# Substitutions in a minibinder against a DUF3012 protein

The target is a DUF3012 domain-containing protein from Rhodobacterales.

Target sequence: MIELLFTACLASTPGICEEKSLTFVDVTPMACMMGAQPELAKWQTEHPKFTVQGWKCRAVNLNAQNA

Starting minibinder: SLEDRILAGLDAEERRLVRELRRNFPGMPLTMAKNIVEWARTNVDKFEAYVAELAGQMSPEQLRVARKVIRIMKRKRAEAQ

All structures and outcomes below are computed predictions, and none has been confirmed by experiment.

## L54->I

The starting sequence is the first template, the best design so far, in which substitutions are made. Binder L54, in helix 4, rests against target M33. With isoleucine here, computed binding goes up, and this design becomes the template. I54 only grazes target M30, M33 and M34, while binder M28 gains contact with target M34 and binder Q57 eases away from target M30. The benefit may come from a resettling of the surrounding side chains.

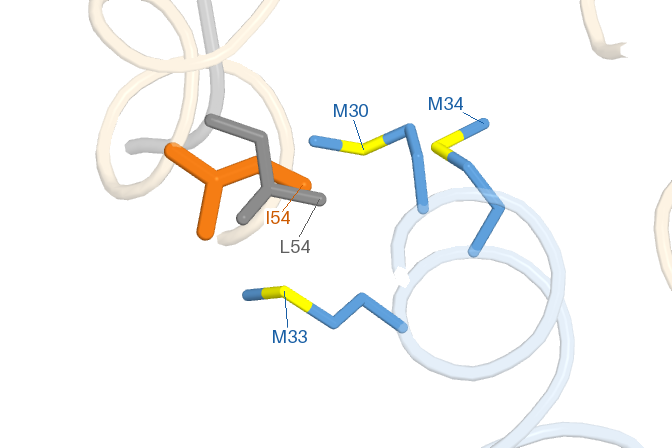
L54->I beside target M30, M33 and M34, with the old side chain gray, the new one orange and target residues blue. Only one of the repeated predictions is pictured each time, with dashes for its possible hydrogen bonds; a bond that most other predictions lack is treated as absent in the text.

## Q62->W

Binder Q62, in helix 5, lightly brushes target M30. The tryptophan design is predicted to bind worse and is set aside. W62 does reach target M34, but several binder residues already surround that methionine, and a large ring may crowd them.

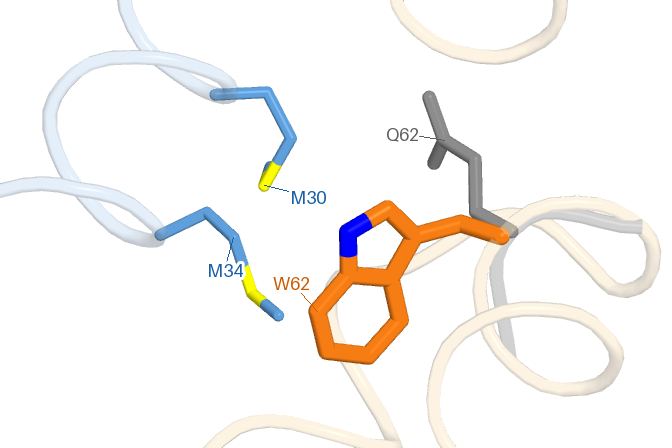
Q62->W with target M30 and M34.

## N35->V

Binder N35, in helix 3, forms a hydrogen bond with target E39. Valine is predicted to be harmless but brings no gain, so the template keeps N35. V35 lies against target P38 and E39, and this packing perhaps offsets the lost bond.

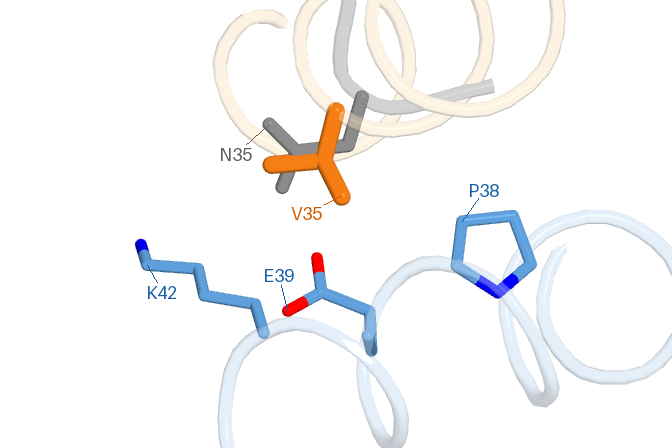
N35->V with target P38, E39 and K42.

## G27->I, M28->V, P29->Y and Q57->F

In a binder loop, G27 skims target D26, V27, T28 and A31, M28 meets target A31 and M34, and P29 leans on target V27. Binder Q57 grazes target M30 and M33. Substituting all four is strongly disfavored by the calculation, and the template stands. No reliable bound arrangement emerges. Replacing glycine and proline could reshape the loop, but no single substitution can be blamed.

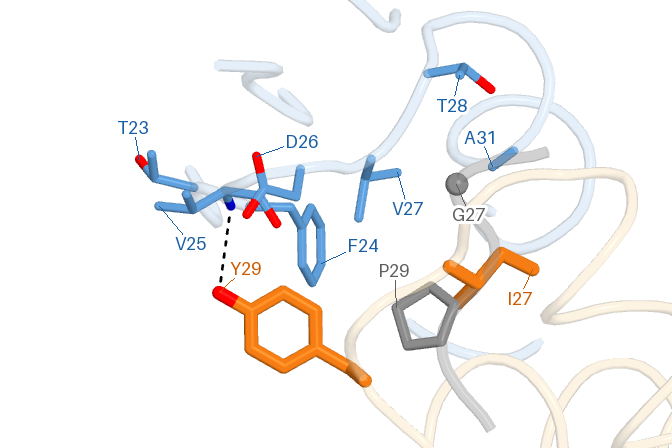
P29->Y and G27->I with target T23 through T28 and A31.

## W39->V

Binder W39, in helix 3, lies against Q37 and P38 in a target helix. With valine, computed binding goes down sharply, and W39 stays. The design cannot be placed on the target with confidence. A short, branched side chain probably cannot span the surface that the indole ring covers.

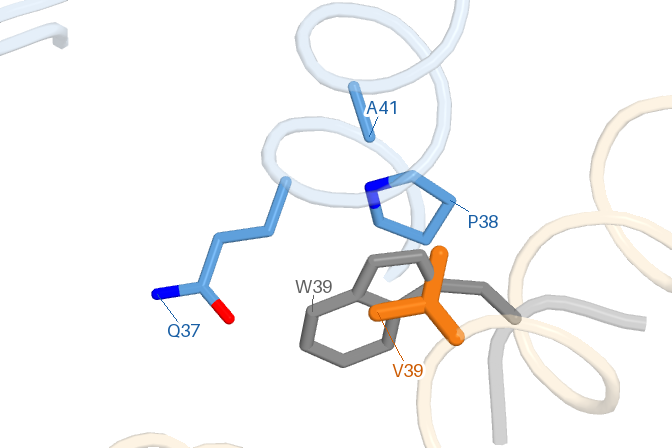
W39->V with target Q37, P38 and A41.

## W39->Q

Glutamine, longer than valine and polar, next replaces the binder tryptophan over target Q37 and P38. This design ranks far worse than the template and is dropped. Q39 keeps contact with target P38 but loses Q37, and binder M28 parts from target M34. Length apparently cannot stand in for a broad, flat ring.

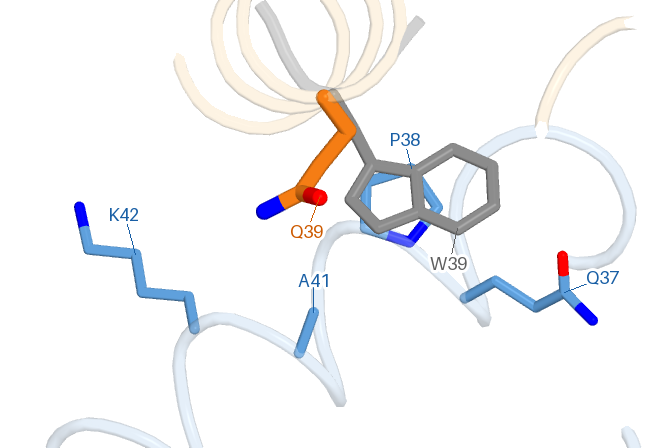
W39->Q with target Q37, P38, A41 and K42.

## M32->Y

Binder M32, in helix 3, nestles among target F24, V27, A31 and G35. Tyrosine is predicted to be harmful, so methionine remains. Y32 gives up target V27 and adds C32 and E39, while binder M58 settles against target M30. These added contacts do not explain the decline, though a rigid ring may fit less comfortably than a flexible chain.

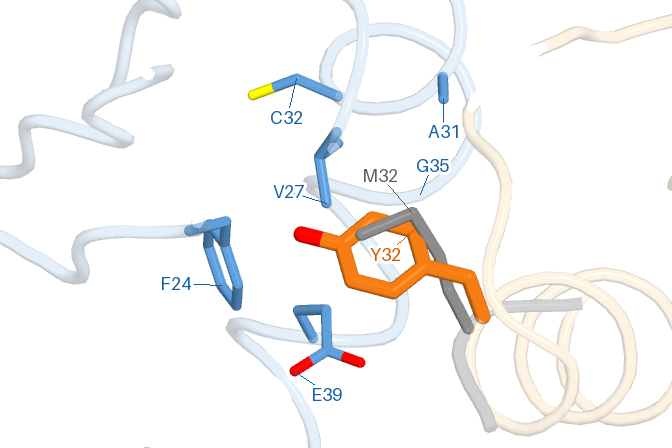
M32->Y with target F24, V27, A31, C32, G35 and E39.

## M58->S

Binder M58, in the loop after helix 4, makes only glancing contact with target M30 and M34. The serine design is predicted to bind far worse and is discarded. Its placement on the target is uncertain. Such light contacts hardly account for the loss, but methionine may help complete a nonpolar cluster that small, polar serine leaves open.

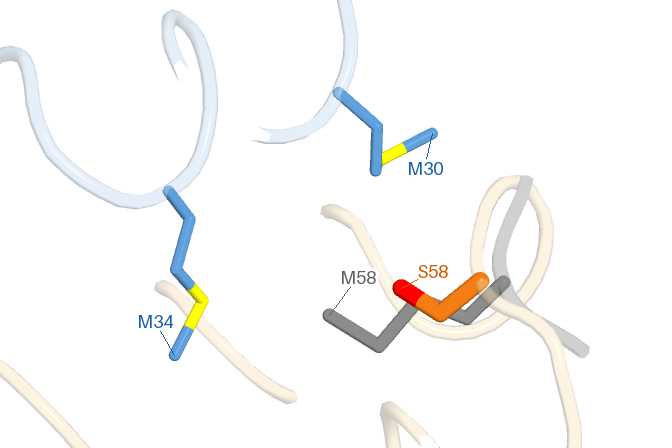
M58->S with target M30 and M34.

## W39->E

This substitution puts a negative charge where binder W39 meets target Q37 and P38. It is strongly disfavored by the calculation, and the template is unchanged. No dependable model of the complex results. Glutamate is costly to shield from water, but because uncharged replacements also fare badly, loss of the ring is the likelier common cause.

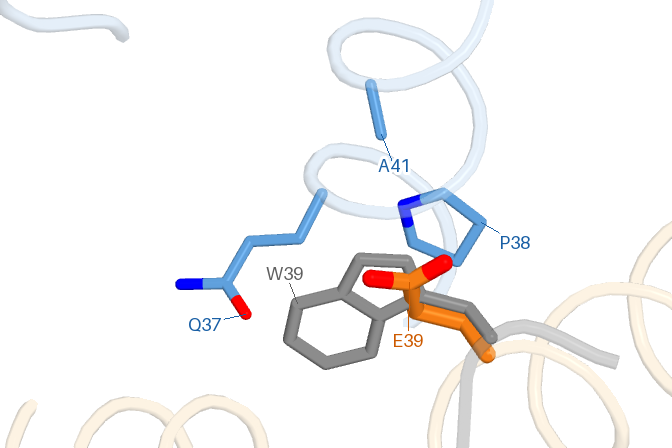
W39->E with target Q37, P38 and A41.

## Q57->M

Binder Q57, at the end of helix 4, sits just within reach of target M30 and M33. Methionine is predicted to be helpful and joins I54 in the template. M57 makes fuller contact with target M30. A nonpolar chain of similar length probably suits this methionine-rich patch better than an amide does.

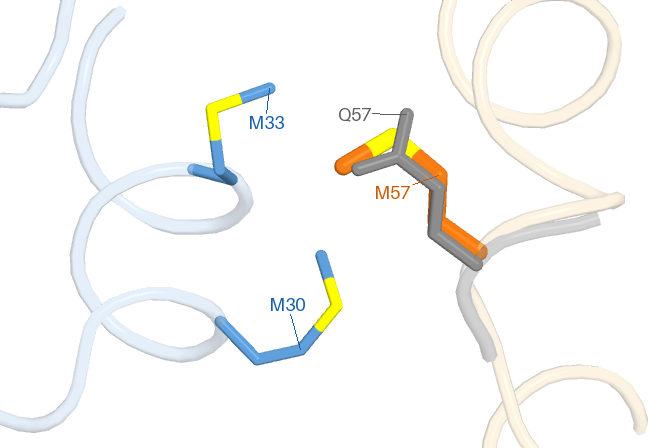
Q57->M with target M30 and M33.

## I36->P

Binder I36, within helix 3, contacts target M34, G35 and P38. With proline, computed binding goes down steeply, so I36 is retained. The prediction finds no convincing way to seat the binder. Proline lacks the backbone NH needed for helical hydrogen bonding and probably distorts the helix that also carries binder M32 and W39.

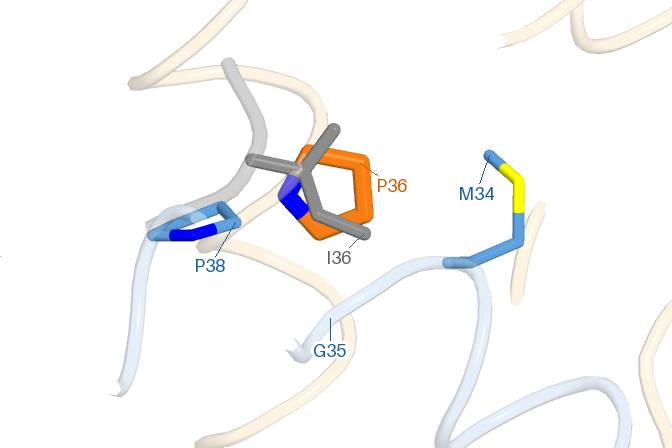
I36->P with target M34, G35 and P38.

## M32->R, I36->M, Q62->E and A78->E

Binder M32 touches target F24, A31 and G35, and binder I36 touches target M34, G35 and P38. In binder helix 5, Q62 brushes target M30 and A78 has no lasting target contact. The combined design ranks far worse and is not kept.

R32 loses target F24, and M36 holds only target M34, while the contacts at binder positions 62 and 78 are unchanged. Hydrogen bonds from binder G27 to target T28 and from binder N35 to target E39 also disappear. Poorer packing along helix 3, with a charge beside nonpolar surface, is a plausible cause, although the individual effects cannot be separated.

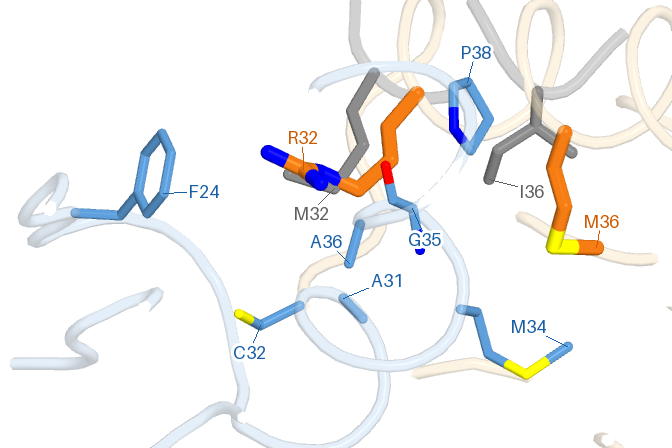
M32->R and I36->M with target residues including F24, A31, M34, G35 and P38.

## V18->A

Binder V18, in helix 2, makes no consistent contact with the target. Alanine leaves computed binding about the same, and the template is not updated. A18 likewise stays off the interface. Binder M58 gains contact with target M34, without evident benefit.

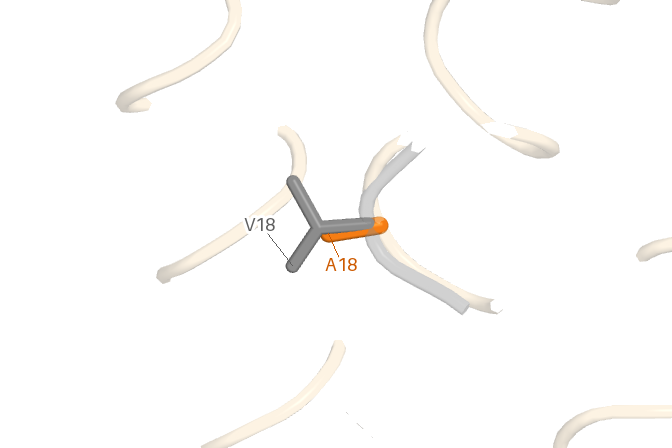
V18->A, with no target residue near enough to be drawn.

## V18->A, P26->G, T42->K and Y50->N

Binder V18 and T42 have no stable target contacts, while the backbone of binder P26 hydrogen-bonds to target T28. Binder Y50, in helix 4, lies against target M33 and W55 and hydrogen-bonds to the M33 backbone. The combination is favored by the calculation, and all four substitutions enter the template.

G26 and N50 preserve their predecessors' hydrogen bonds, but N50 now packs against target Q37. A18 and K42 remain off the interface. Binder K46 gains a backbone hydrogen bond to target Q37 and binder I54 closes on target M34, while binder N35 loses its bond to target E39. The smaller residue at position 50 may let helix 4 sit closer, but the credit belongs to the group, since only V18->A has been tested alone, with little effect.

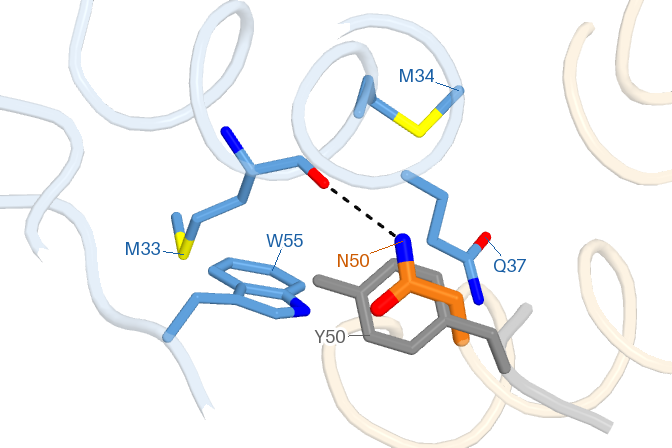
Y50->N with target M33, M34, Q37 and W55.

## P29->S

Binder P29, in the loop before helix 3, rests on target V27. The serine design ranks about level with the template, which keeps proline. S29 has no persistent target contact, the backbone bond between binder G27 and target T28 is lost, and binder M32 leaves target G35. These interactions appear dispensable in this setting.

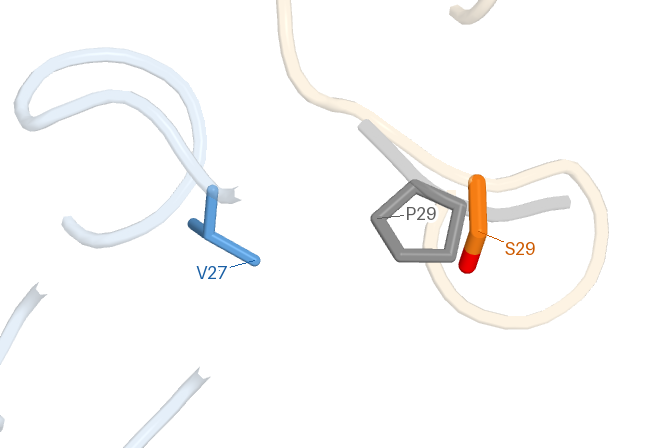
P29->S with target V27.

## M28->E, K46->D, F47->T and Q62->V

Binder M28 and F47 both contact target M34, and M28 also meets target A31. Binder K46 has its backbone bond to target Q37, and binder Q62 skims target M30. Together the substitutions are predicted to be very harmful, and none is adopted. The modelled complex is too uncertain to assign contacts. Stripping nonpolar partners from target M34 while introducing charge is a likely cause, though no substitution is isolated.

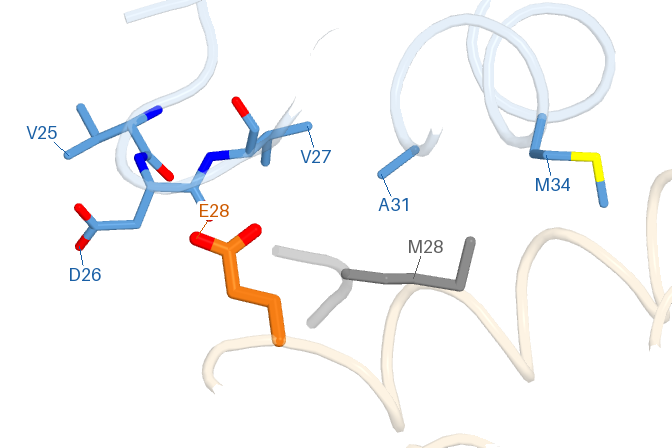
M28->E with target V25, D26, V27, A31 and M34.

## K46->H

Here binder K46, in helix 4, is replaced alone, and its only target interaction is the backbone bond to Q37. Histidine is predicted to be harmless, with no advantage, so lysine stays. H46 makes the same bond, which suggests that this contact depends little on the side chain.

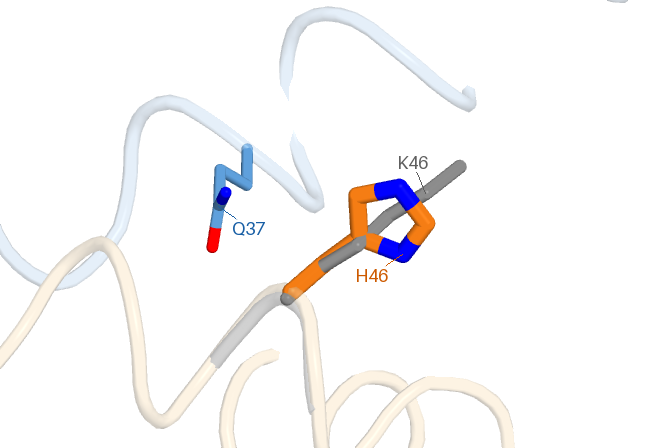
K46->H with target Q37.

## M58->Y

In the current template, binder M58 lies against target M30. With tyrosine, computed binding goes down, and methionine is kept. Y58 contacts target M30 and M34 and hydrogen-bonds to their backbones, and binder M57 regains target M30. However, binder K46 loses its bond to target Q37, and binder I54 separates from target M34. The ring may win its local contacts by displacing helix 4.

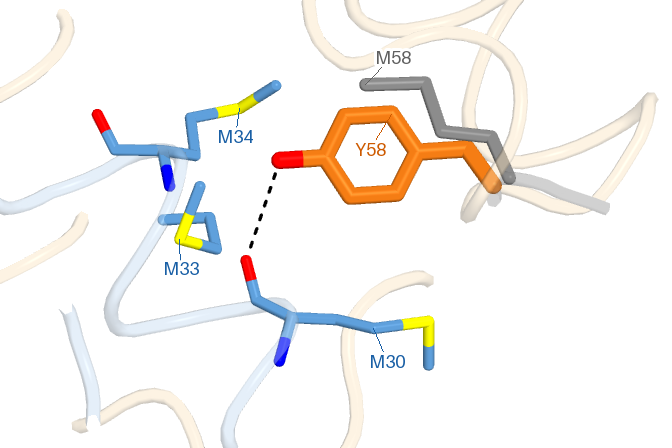
M58->Y with target M30, M33 and M34.

## W39->L

Binder W39 now covers target Q37, P38 and A41, and leucine offers a smaller nonpolar replacement. The design is predicted to bind far worse, so the template stands. L39 keeps target Q37 and P38 but misses A41. Binder N35 recovers its bond to target E39, but binder K46 and N50 lose their hydrogen bonds to the target, and binder M28 leaves target M34. As with valine, glutamine and glutamate, the missing feature seems to be tryptophan's size and shape.

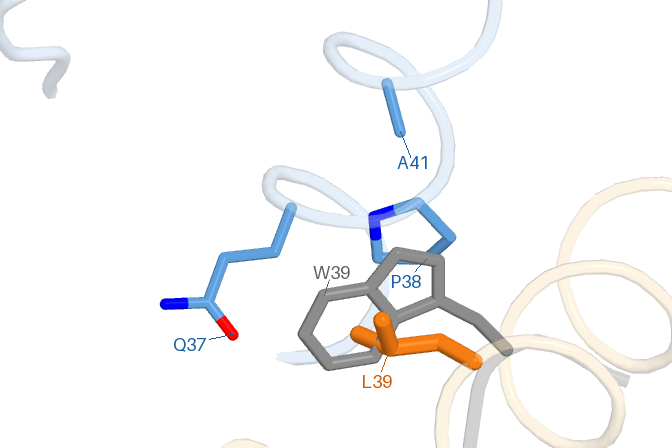
W39->L with target Q37, P38 and A41.

## The final design and what the target wants

The best design carries V18->A, P26->G, T42->K, Y50->N, L54->I and Q57->M. It is predicted to bind far better than the starting minibinder, and its interface is modelled with confidence.

Final sequence: SLEDRILAGLDAEERRLARELRRNFGGMPLTMAKNIVEWARKNVDKFEANVAEIAGMMSPEQLRVARKVIRIMKRKRAEAQ

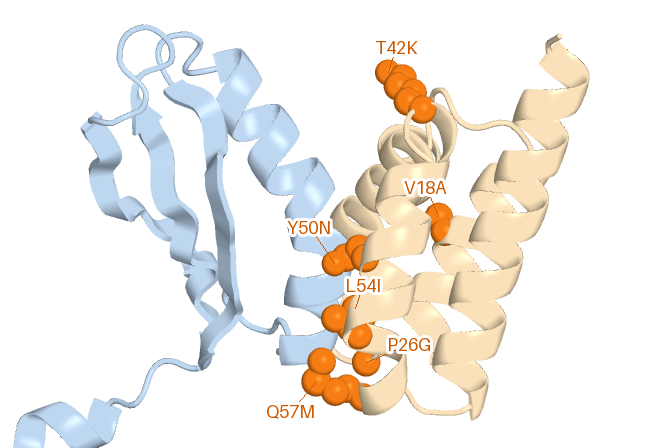
The whole final complex, with the target pale blue, the binder pale orange and side chains that differ from the start shown as orange spheres.

The predictions favor a nonpolar surface around target M30, A31, M33 and M34, supplied by binder F25, M28, M32, I36, F47, I54, M57 and M58. On the binder, isoleucine is preferred to leucine at 54, and methionine to glutamine at 57. Flexible methionine is also preferred to tyrosine at 32 and 58, and to serine at 58. Position 39 calls for tryptophan over target Q37, P38 and A41, with every replacement tried strongly disfavored.

Hydrogen bonds involving the backbone border this surface, linking binder G26 and G27 to target T28, binder K46 to target Q37, and binder N50 to target M33. The binder has some latitude at 18, 29, 35 and 46, where the single substitutions tried are predicted to be harmless.

The calculations argue against proline within helix 3, extensive remodelling of the loop before it, and combinations that bring charge into the nonpolar patch. They also disfavor the added aromatic bulk tried at binder positions 32, 58 and 62, even though each of those rings makes new contacts.